# Nanobody substitutions at a surface of archaeal SepF

The target was the cell division protein SepF from a Candidatus Lokiarchaeota archaeon, possibly represented here by a single domain. The binder was a nanobody (VHH), and both chains are numbered sequentially, without an antibody numbering scheme.

Target sequence: MKITAEEKQVNPPVYIRKLELQDQRDLKHISENLAKNRILFVQTRLFFEQHQHDLITLKNTMNKLKQICMRHGGSVGRIGDDILVLTPNDQIKLY

Starting nanobody: DVQLVESGGGLVQPGGSLRLSCAASESTIANSIMAWYRQGPGEQRELVAVIMSSGGAPYADSVKGRFTISRDNAKNMVYLLMSNLRPEDTAVYYCNRFFQDPWGQGTQVTVSS

Predicted complex (target, then binder):
């Protein structure tokens, strides 16, 4: 009996990237990185400082971020006070 | 496991006041961005107020001038002082770290004559 050995890339590397969120323009960069199956650690301190008097912008930006992540099948979590963890698909679970 | 417990709700007449409390027991919320949310009957949960770690406190337009969010870091508490209450303020109110889903039962506020 002969077993044919063929190379398969079953589990490509998964990259982790740190990004900054300052305003809604950064949402495109976040979406692009999720589309590349990257786990993102998003620093949000500047976003909150810049918009600390504008609840509408805070709410809308965060809702859009959640929607972007869900469209890729991922989840959003929080680490500490100002870091968000975004997963790029439904195979990487937050708990 | 972080537990946040809301309290202070009740039945109140239009024009009345209530103070809601949010107590954290297992971890500090002193440097956290904290928020109050509410969900009225048949409505989606909405963000009402946020208190920043720096002290800034934005509000939804529907409650500006009537609600005040505050914190007492020494007691690990966040508050929502609600004044001049209206029937449309009737909801279950939830406290949580901003951008996390509410976790507890919330506290019911009913504004009715």
């Amino acid at each position: 009996m002969k077993i044919t050995a063929e190379e398969k890339q079953v589990n490509p590397p998964v990259y982790i990237r740190k990004l900054e969120l300052q305003d809604q323009r950064d949402l495109k960069h976040i979406s692009e990185n999720l589309a590349k199956n990257r786990i993102l650690f998003v620093q949000t301190r500047l976003f909150f400082e810049q918009h600390q008097h504008d609840l509408i912008t805070l709410k809308n930006t965060m809702n859009k971020l959640k929607q972007i992540c869900m469209r890729h099948g991922g989840s959003v979590g929080r680490i500490g006070d100002d870091i968000l963890v975004l997963t790029p698909n439904d195979q990487i679970k937050l708990y | 496991d972080v537990q946040l417990v809301e309290s202070g709700g009740g039945l109140v007449q239009p024009g009345g006041s209530l103070r809601l409390s949010c107590a954290a027991s297992e971890s500090t919320i002193a440097n956290s961005i904290m928020a109050w949310y509410r969900q009225g009957p048949g409505e989606q949960r909405e963000l009402v107020a946020v208190i920043m770690s720096s002290g800034g406190a934005p509000y939804a337009d529907s409650v500006k001038g009537r609600f005040t969010i505050s914190r007492d870091n020494a007691k690990n508490m966040v508050y929502l002082l609600m004044s001049n209450l209206r029937p449309e303020d009737t909801a279950v109110y939830y406290c949580n770290r901003f951008f996390q889903d509410p976790w507890g039962q919330g506290t019911q506020v009913t504004v009715s004559s």

The site on SepF combined helical residues (including Phe48, Leu55, Leu58, Met62 and Lys66), strand residues (including Val76, Arg78 and Leu84) and loops around Gln52 and Asp81. All structures and effects on binding described here are estimates from structure prediction, and none was measured. Each mutant was made from the best design so far and compared with it.

## CDR1 and CDR3 contacts

The first substitution, N31H, replaced a CDR1 asparagine that only grazed target Asp81. Predicted affinity was essentially unchanged. Histidine stayed just as peripheral, which probably left it little to contribute.

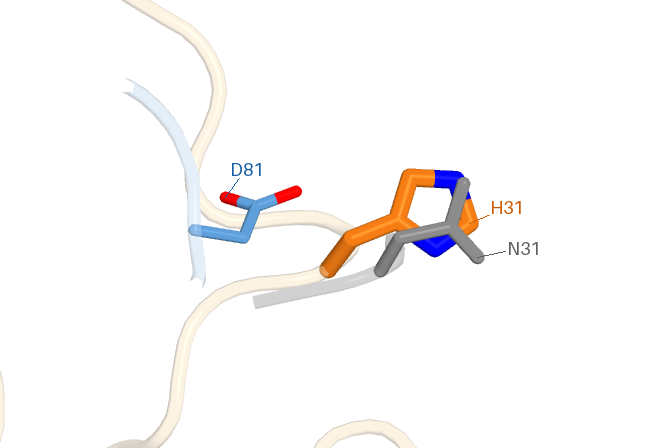
N31H beside target Asp81, with the old side chain in gray, the new one in orange and target residues in blue. Here and below, any dashes link polar atoms that lie close in one sampled model; some don't hold up in repeat predictions, and the text doesn't count them.

In CDR3, R97W removed an arginine whose positive charge lay near that of target Arg78. The mutant had about the same predicted affinity. Tryptophan rested against Arg78, but exchanging a possible repulsion for an aromatic contact brought no evident benefit.

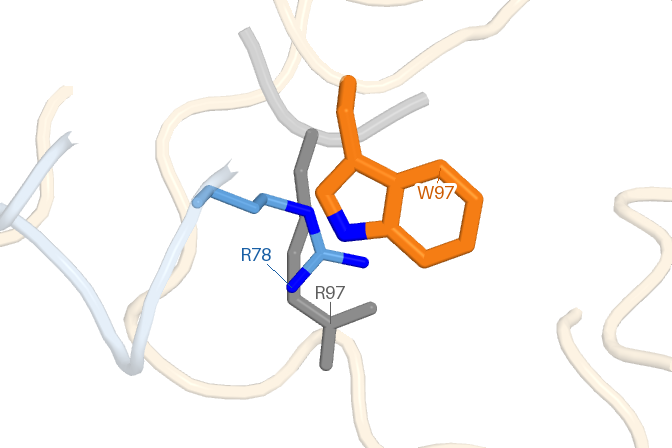
R97W with target Arg78.

The neighbouring Phe98 sat against target Phe48, Leu58 and Met62, and F98Q turned it into a polar amide. Predicted affinity was far lower, and the nanobody could no longer be placed reliably. This hydrophobic patch probably needed the ring, since glutamine offers less nonpolar surface and is costly to bury without hydrogen-bond partners.

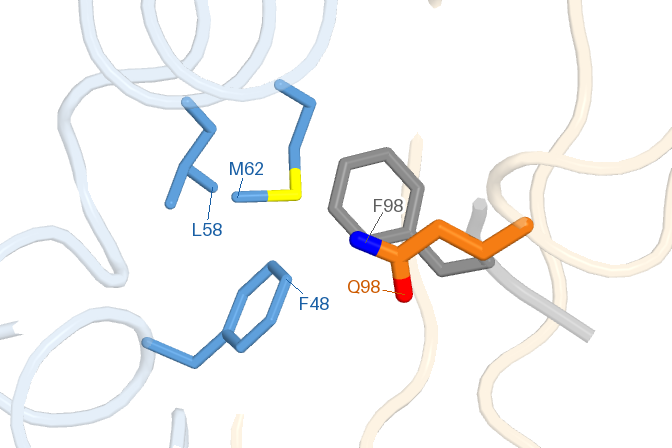
F98Q with target Phe48, Leu58 and Met62.

F99Y added a hydroxyl to a CDR3 ring that contacted target Met62, Lys66, Val76 and Leu84. Little changed in predicted affinity. Tyrosine kept Met62 and Lys66 but gave up Val76 and Leu84, suggesting that the original arrangement was not essential. The starting nanobody remained the best design so far.

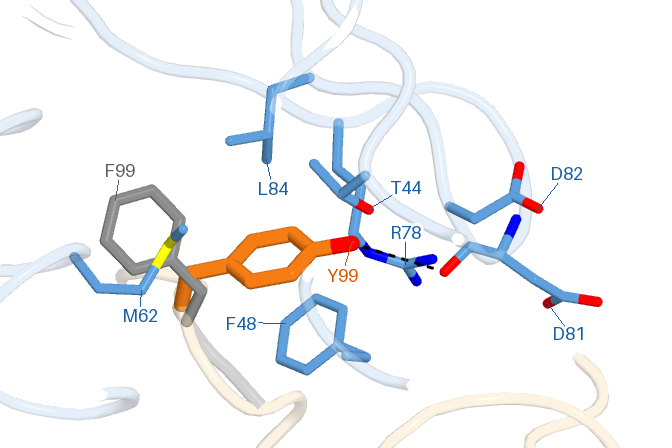
F99Y with target residues including Phe48, Met62, Arg78 and Leu84.

## CDR1 and CDR2 around target Phe48 and Gln52

Ser53 in CDR2, which had no stable contact with SepF, became proline in S53P. Predicted affinity was higher, and the substitution was carried forward. Proline made no lasting contact either, so the contacts do not explain the gain. Its ring restricts the backbone and may have steadied the loop between the binder's Met52 and Ser54, both of which met the target.

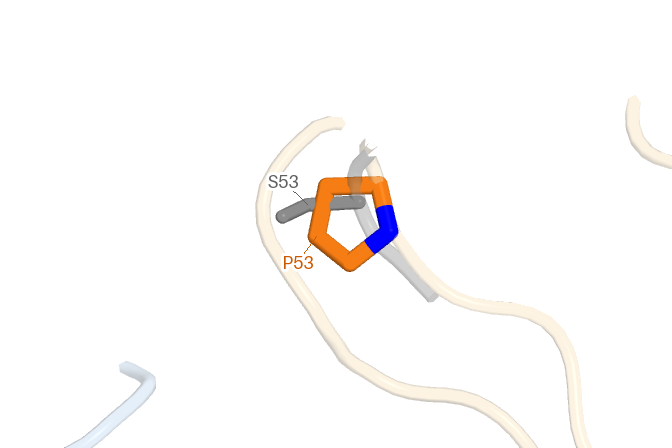
S53P, with no target residue near enough to be drawn.

I33W placed a tryptophan in CDR1 where isoleucine had leaned on target Phe48. The result was a much lower predicted affinity. Tryptophan still reached Phe48, but the binder's Met52 lost contact with target Phe48 and Leu58. The large indole probably crowded a space that several binder side chains had to share.

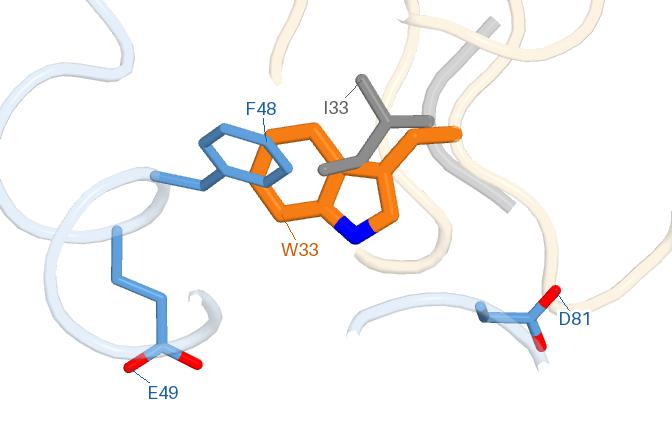
I33W with target Phe48, Glu49 and Asp81.

Met52 itself lay against target Phe48, Gln52 and Leu58, and M52Y exchanged it for tyrosine. Predicted affinity fell sharply. Tyrosine retained those partners and added a hydrogen bond to the Phe48 backbone, so the contacts alone do not account for the loss. A rigid ring may have fitted less comfortably than the flexible methionine.

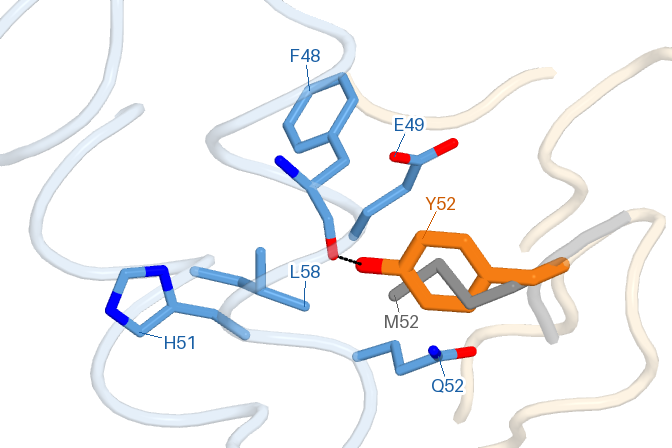
M52Y with target residues including Phe48, Gln52 and Leu58.

S54N altered a CDR2 serine that was hydrogen-bonded to target Gln52. The mutant and its parent were similar in predicted affinity. Asparagine preserved the bond, so either small polar side chain seemed adequate.

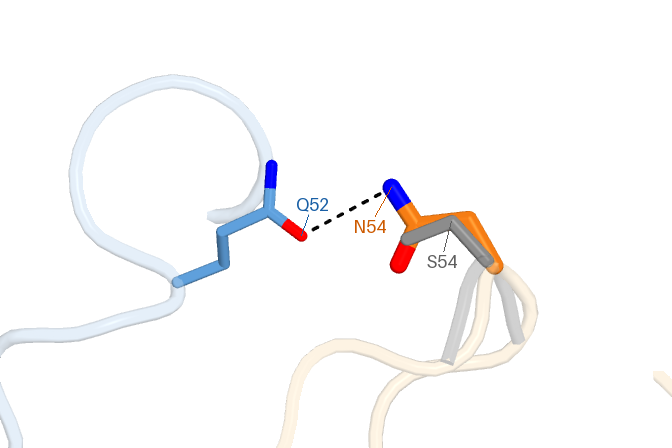
S54N with target Gln52.

## CDR3 and the CDR2 segment beside target Leu55

F99V put a small branched residue in place of the ring that touched target Met62, Lys66, Val76 and Leu84. Predicted affinity held roughly steady. Valine contacted Phe48 and Leu84, while the binder's Arg97 and Asp101 formed salt bridges with target Asp81 and Arg78, respectively. The binder's Gln100 lost a hydrogen bond to Arg78. CDR3 apparently rearranged, with gains and losses in balance.

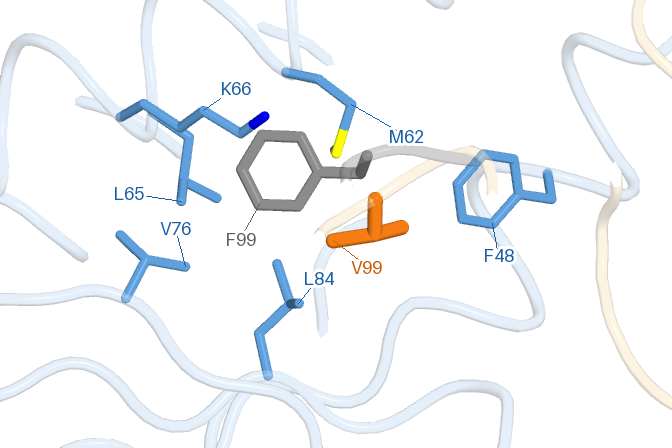
F99V with target residues including Phe48, Met62, Val76 and Leu84.

In CDR2, Pro58 nestled against target Gln52, His53 and Leu55, and P58T replaced it with threonine. This mutant had lower predicted affinity. Threonine kept those neighbours and hydrogen-bonded to the backbone of His53 and Leu55, but the binder's Met52 parted from target Leu58 and its Ser54 lost the bond to Gln52. Proline may have held CDR2 in a shape worth more than the new bonds.

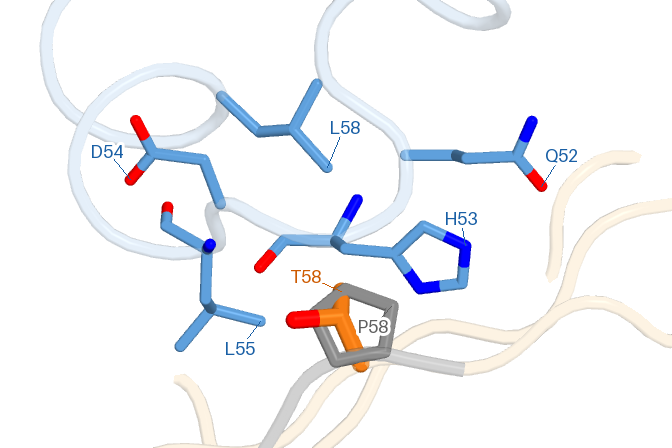
P58T with target residues including Gln52, His53 and Leu55.

Y59T shortened the adjacent tyrosine, which only brushed target Leu55. No clear difference in predicted affinity followed. Threonine was equally marginal, and the backbone of the binder's Gly56 gained a hydrogen bond to target Gln52. The tyrosine ring therefore appeared dispensable.

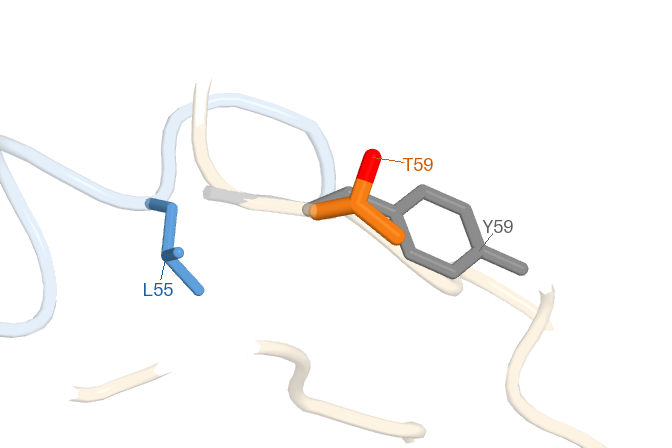
Y59T with target Leu55.

P58F introduced an aromatic ring where proline met target Gln52, His53 and Leu55. Predicted affinity was far lower, and the modelled complex had no dependable orientation. Phenylalanine was probably too large for this close approach, and it also removed proline's restraint on the backbone.

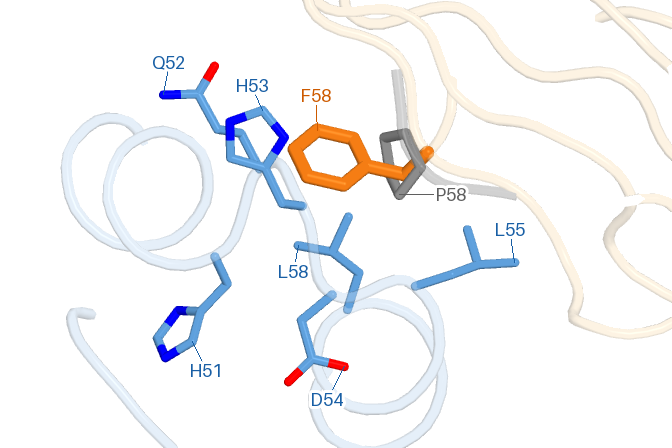
P58F superimposed on the earlier design's pose, with target residues including Gln52, His53 and Leu55.

D101G removed the CDR3 carboxylate that formed a salt bridge with target Lys66. Predicted affinity stayed about level. Glycine had no persistent target contact, implying that the bridge added little, as is common for charge pairs that compete with water.

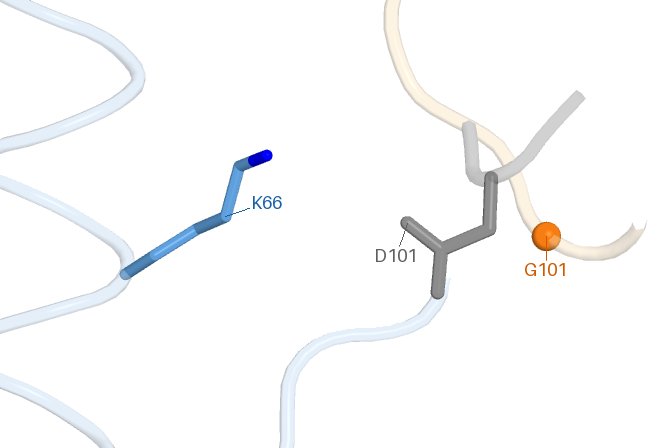
D101G with target Lys66.

With Y59W, the tyrosine at the fringe of target Leu55 became tryptophan. A large drop in predicted affinity resulted. Tryptophan hardly touched Leu55 either, yet the binder's Phe98 lost contact with target Leu58. Since threonine had been tolerated, the extra bulk may have shifted the nanobody indirectly, although the local contacts did not show how. The S53P mutant was still the best design so far.

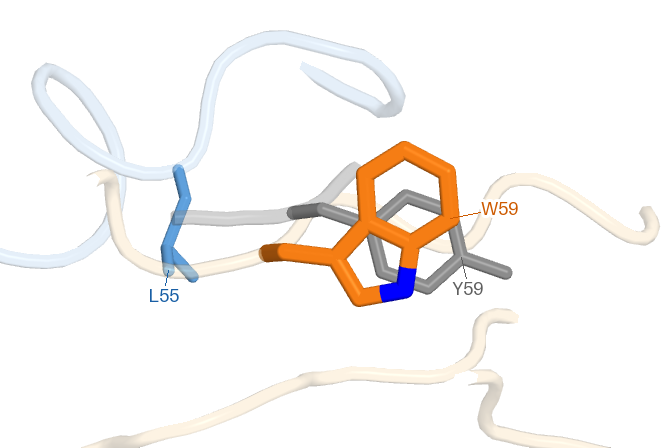
Y59W with target Leu55.

## The loops flanking the hydrophobic patch

F99I substituted isoleucine for the phenylalanine lying against target Met62, Lys66, Val76 and Leu84. Predicted affinity rose, and F99I joined S53P in the best design so far. Isoleucine contacted Phe48, Arg78, Asp82 and Leu84, and its backbone hydrogen-bonded to Lys66. The binder's Gln100 lost a hydrogen bond to Arg78 but gained one to Lys66 and settled against Val76 and Gly77. Valine had also reached Phe48 without a net benefit, so the slightly longer isoleucine may have filled the space better while positioning Gln100 favorably.

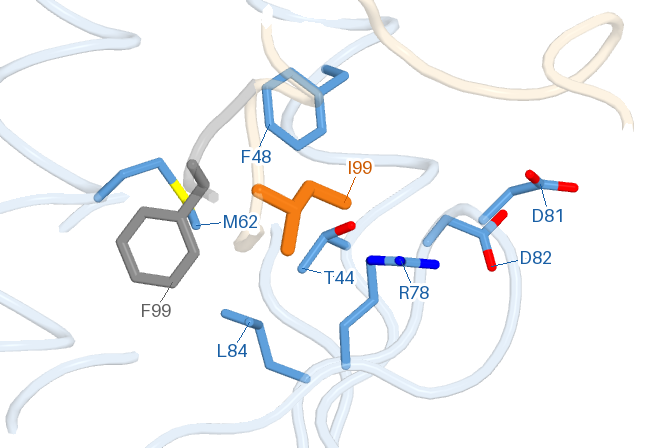
F99I with target residues including Phe48, Arg78, Asp82 and Leu84.

P58A reduced the proline beside target Gln52, His53 and Leu55 to alanine. The mutant was lower in predicted affinity. Alanine kept only His53 and Leu55, although the backbone of the binder's Ala57 gained a hydrogen bond to His53. Elsewhere, binder Met52 left target Leu58, Ile99 lost its bond to Lys66, and Gln100 left Val76. Small size was apparently insufficient without proline's shape and rigidity.

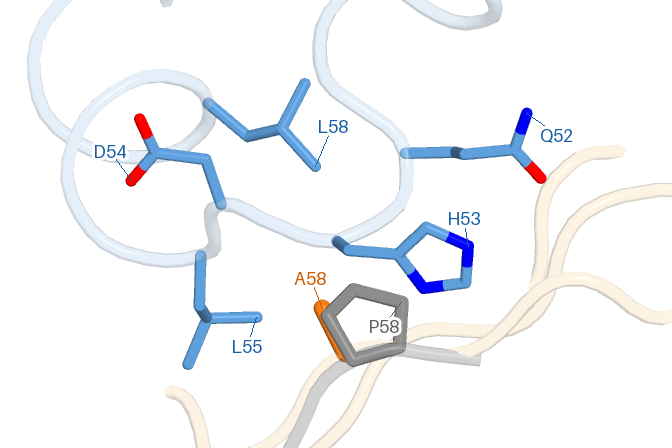
P58A with target residues including Gln52, His53 and Leu55.

P58M placed a long, flexible side chain at the same contact with target Gln52, His53 and Leu55. Predicted affinity was much lower, and the binding geometry became uncertain. Both large replacements had now fared worse than both small ones, consistent with a tight space best suited to proline.

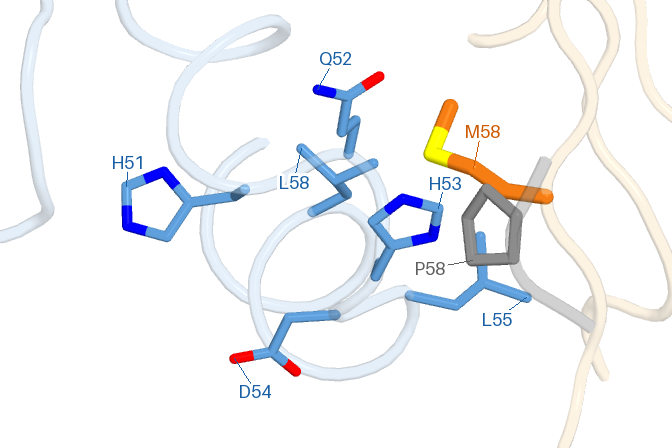
P58M overlaid on the earlier design's pose, with target residues including Gln52, His53 and Leu55.

Q100P replaced the CDR3 glutamine that hydrogen-bonded to target Lys66, lay along Val76 and Gly77, and bonded through its backbone to Arg78. Predicted affinity was nearly the same. Proline merely skimmed Lys66, and binder Ile99 lost its bond to that residue but reached target Met62. In CDR2, Met52 traded target Leu58 for Glu49, and the Gly56 backbone bonded to Gln52. These adjustments may have compensated. They also suggested that neither the Gln100 contacts nor the Met52 contact with Leu58 was decisive alone.

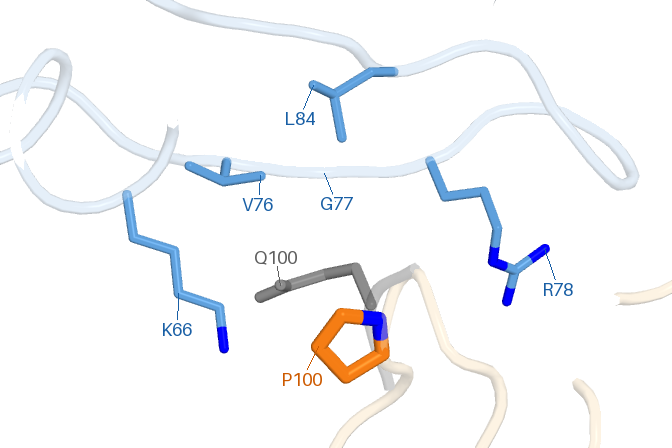
Q100P with target residues including Lys66, Val76, Gly77 and Arg78.

I33V trimmed a carbon from the CDR1 isoleucine resting on target Phe48. The mutant showed higher predicted affinity and was retained. Valine kept the same partner, so no new contact explained the gain. Together with the tryptophan result, this suggested that less bulk allowed an easier fit around Phe48.

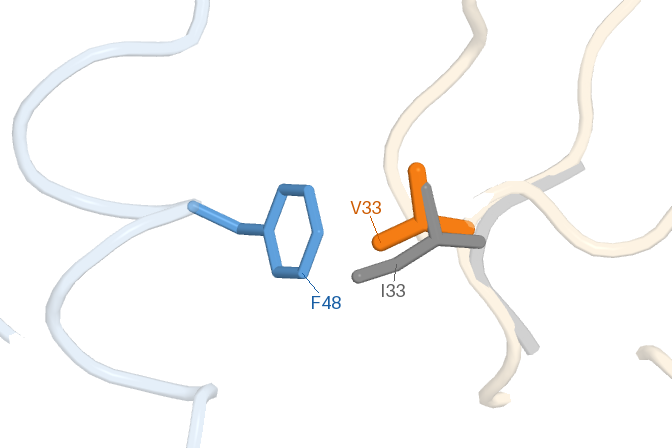
I33V with target Phe48.

## The interface as a whole

The best design overall carried I33V, S53P and F99I. Its predicted affinity was far higher than that of the starting nanobody, and its interface was modelled with confidence.

Final nanobody: DVQLVESGGGLVQPGGSLRLSCAASESTIANSVMAWYRQGPGEQRELVAVIMPSGGAPYADSVKGRFTISRDNAKNMVYLLMSNLRPEDTAVYYCNRFIQDPWGQGTQVTVSS

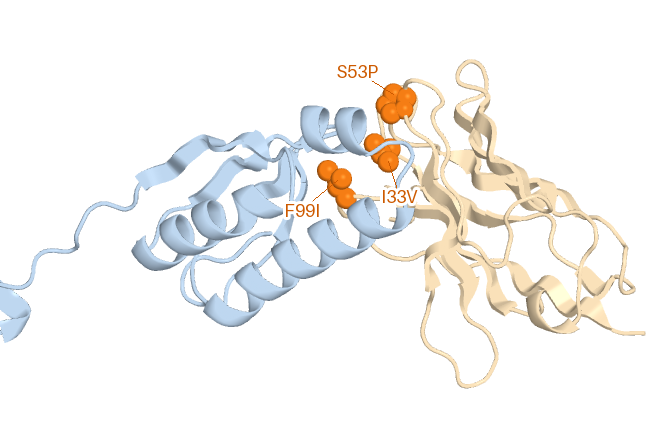
The final complex, with SepF in pale blue, the nanobody in pale orange and the side chains that differ from the start as orange spheres.

The predictions favored a closely fitted hydrophobic core around target Phe48, Leu58, Met62 and Leu84. On the binder, this meant phenylalanine at position 98, flexible methionine at 52, small valine at 33 and isoleucine at 99. They also favored proline at 58, against target Gln52, His53 and Leu55, and proline at 53, probably for loop shape. Framework Leu47 and CDR2 Val50 covered target Leu55, and CDR1 Ser32 hydrogen-bonded to target Asp81, but these were not varied.

The polar rim was more permissive. Serine or asparagine at binder position 54 served target Gln52, and the substitutions at 31, 97, 100 and 101 made little predicted difference. The models argued against bulky aromatics at 33 and 52, tryptophan at 59, polar glutamine at 98 and every tested replacement of Pro58, especially the large ones. Added hydrogen bonds or salt bridges did not reliably raise predicted affinity, which appeared to depend more on side-chain fit and loop shape.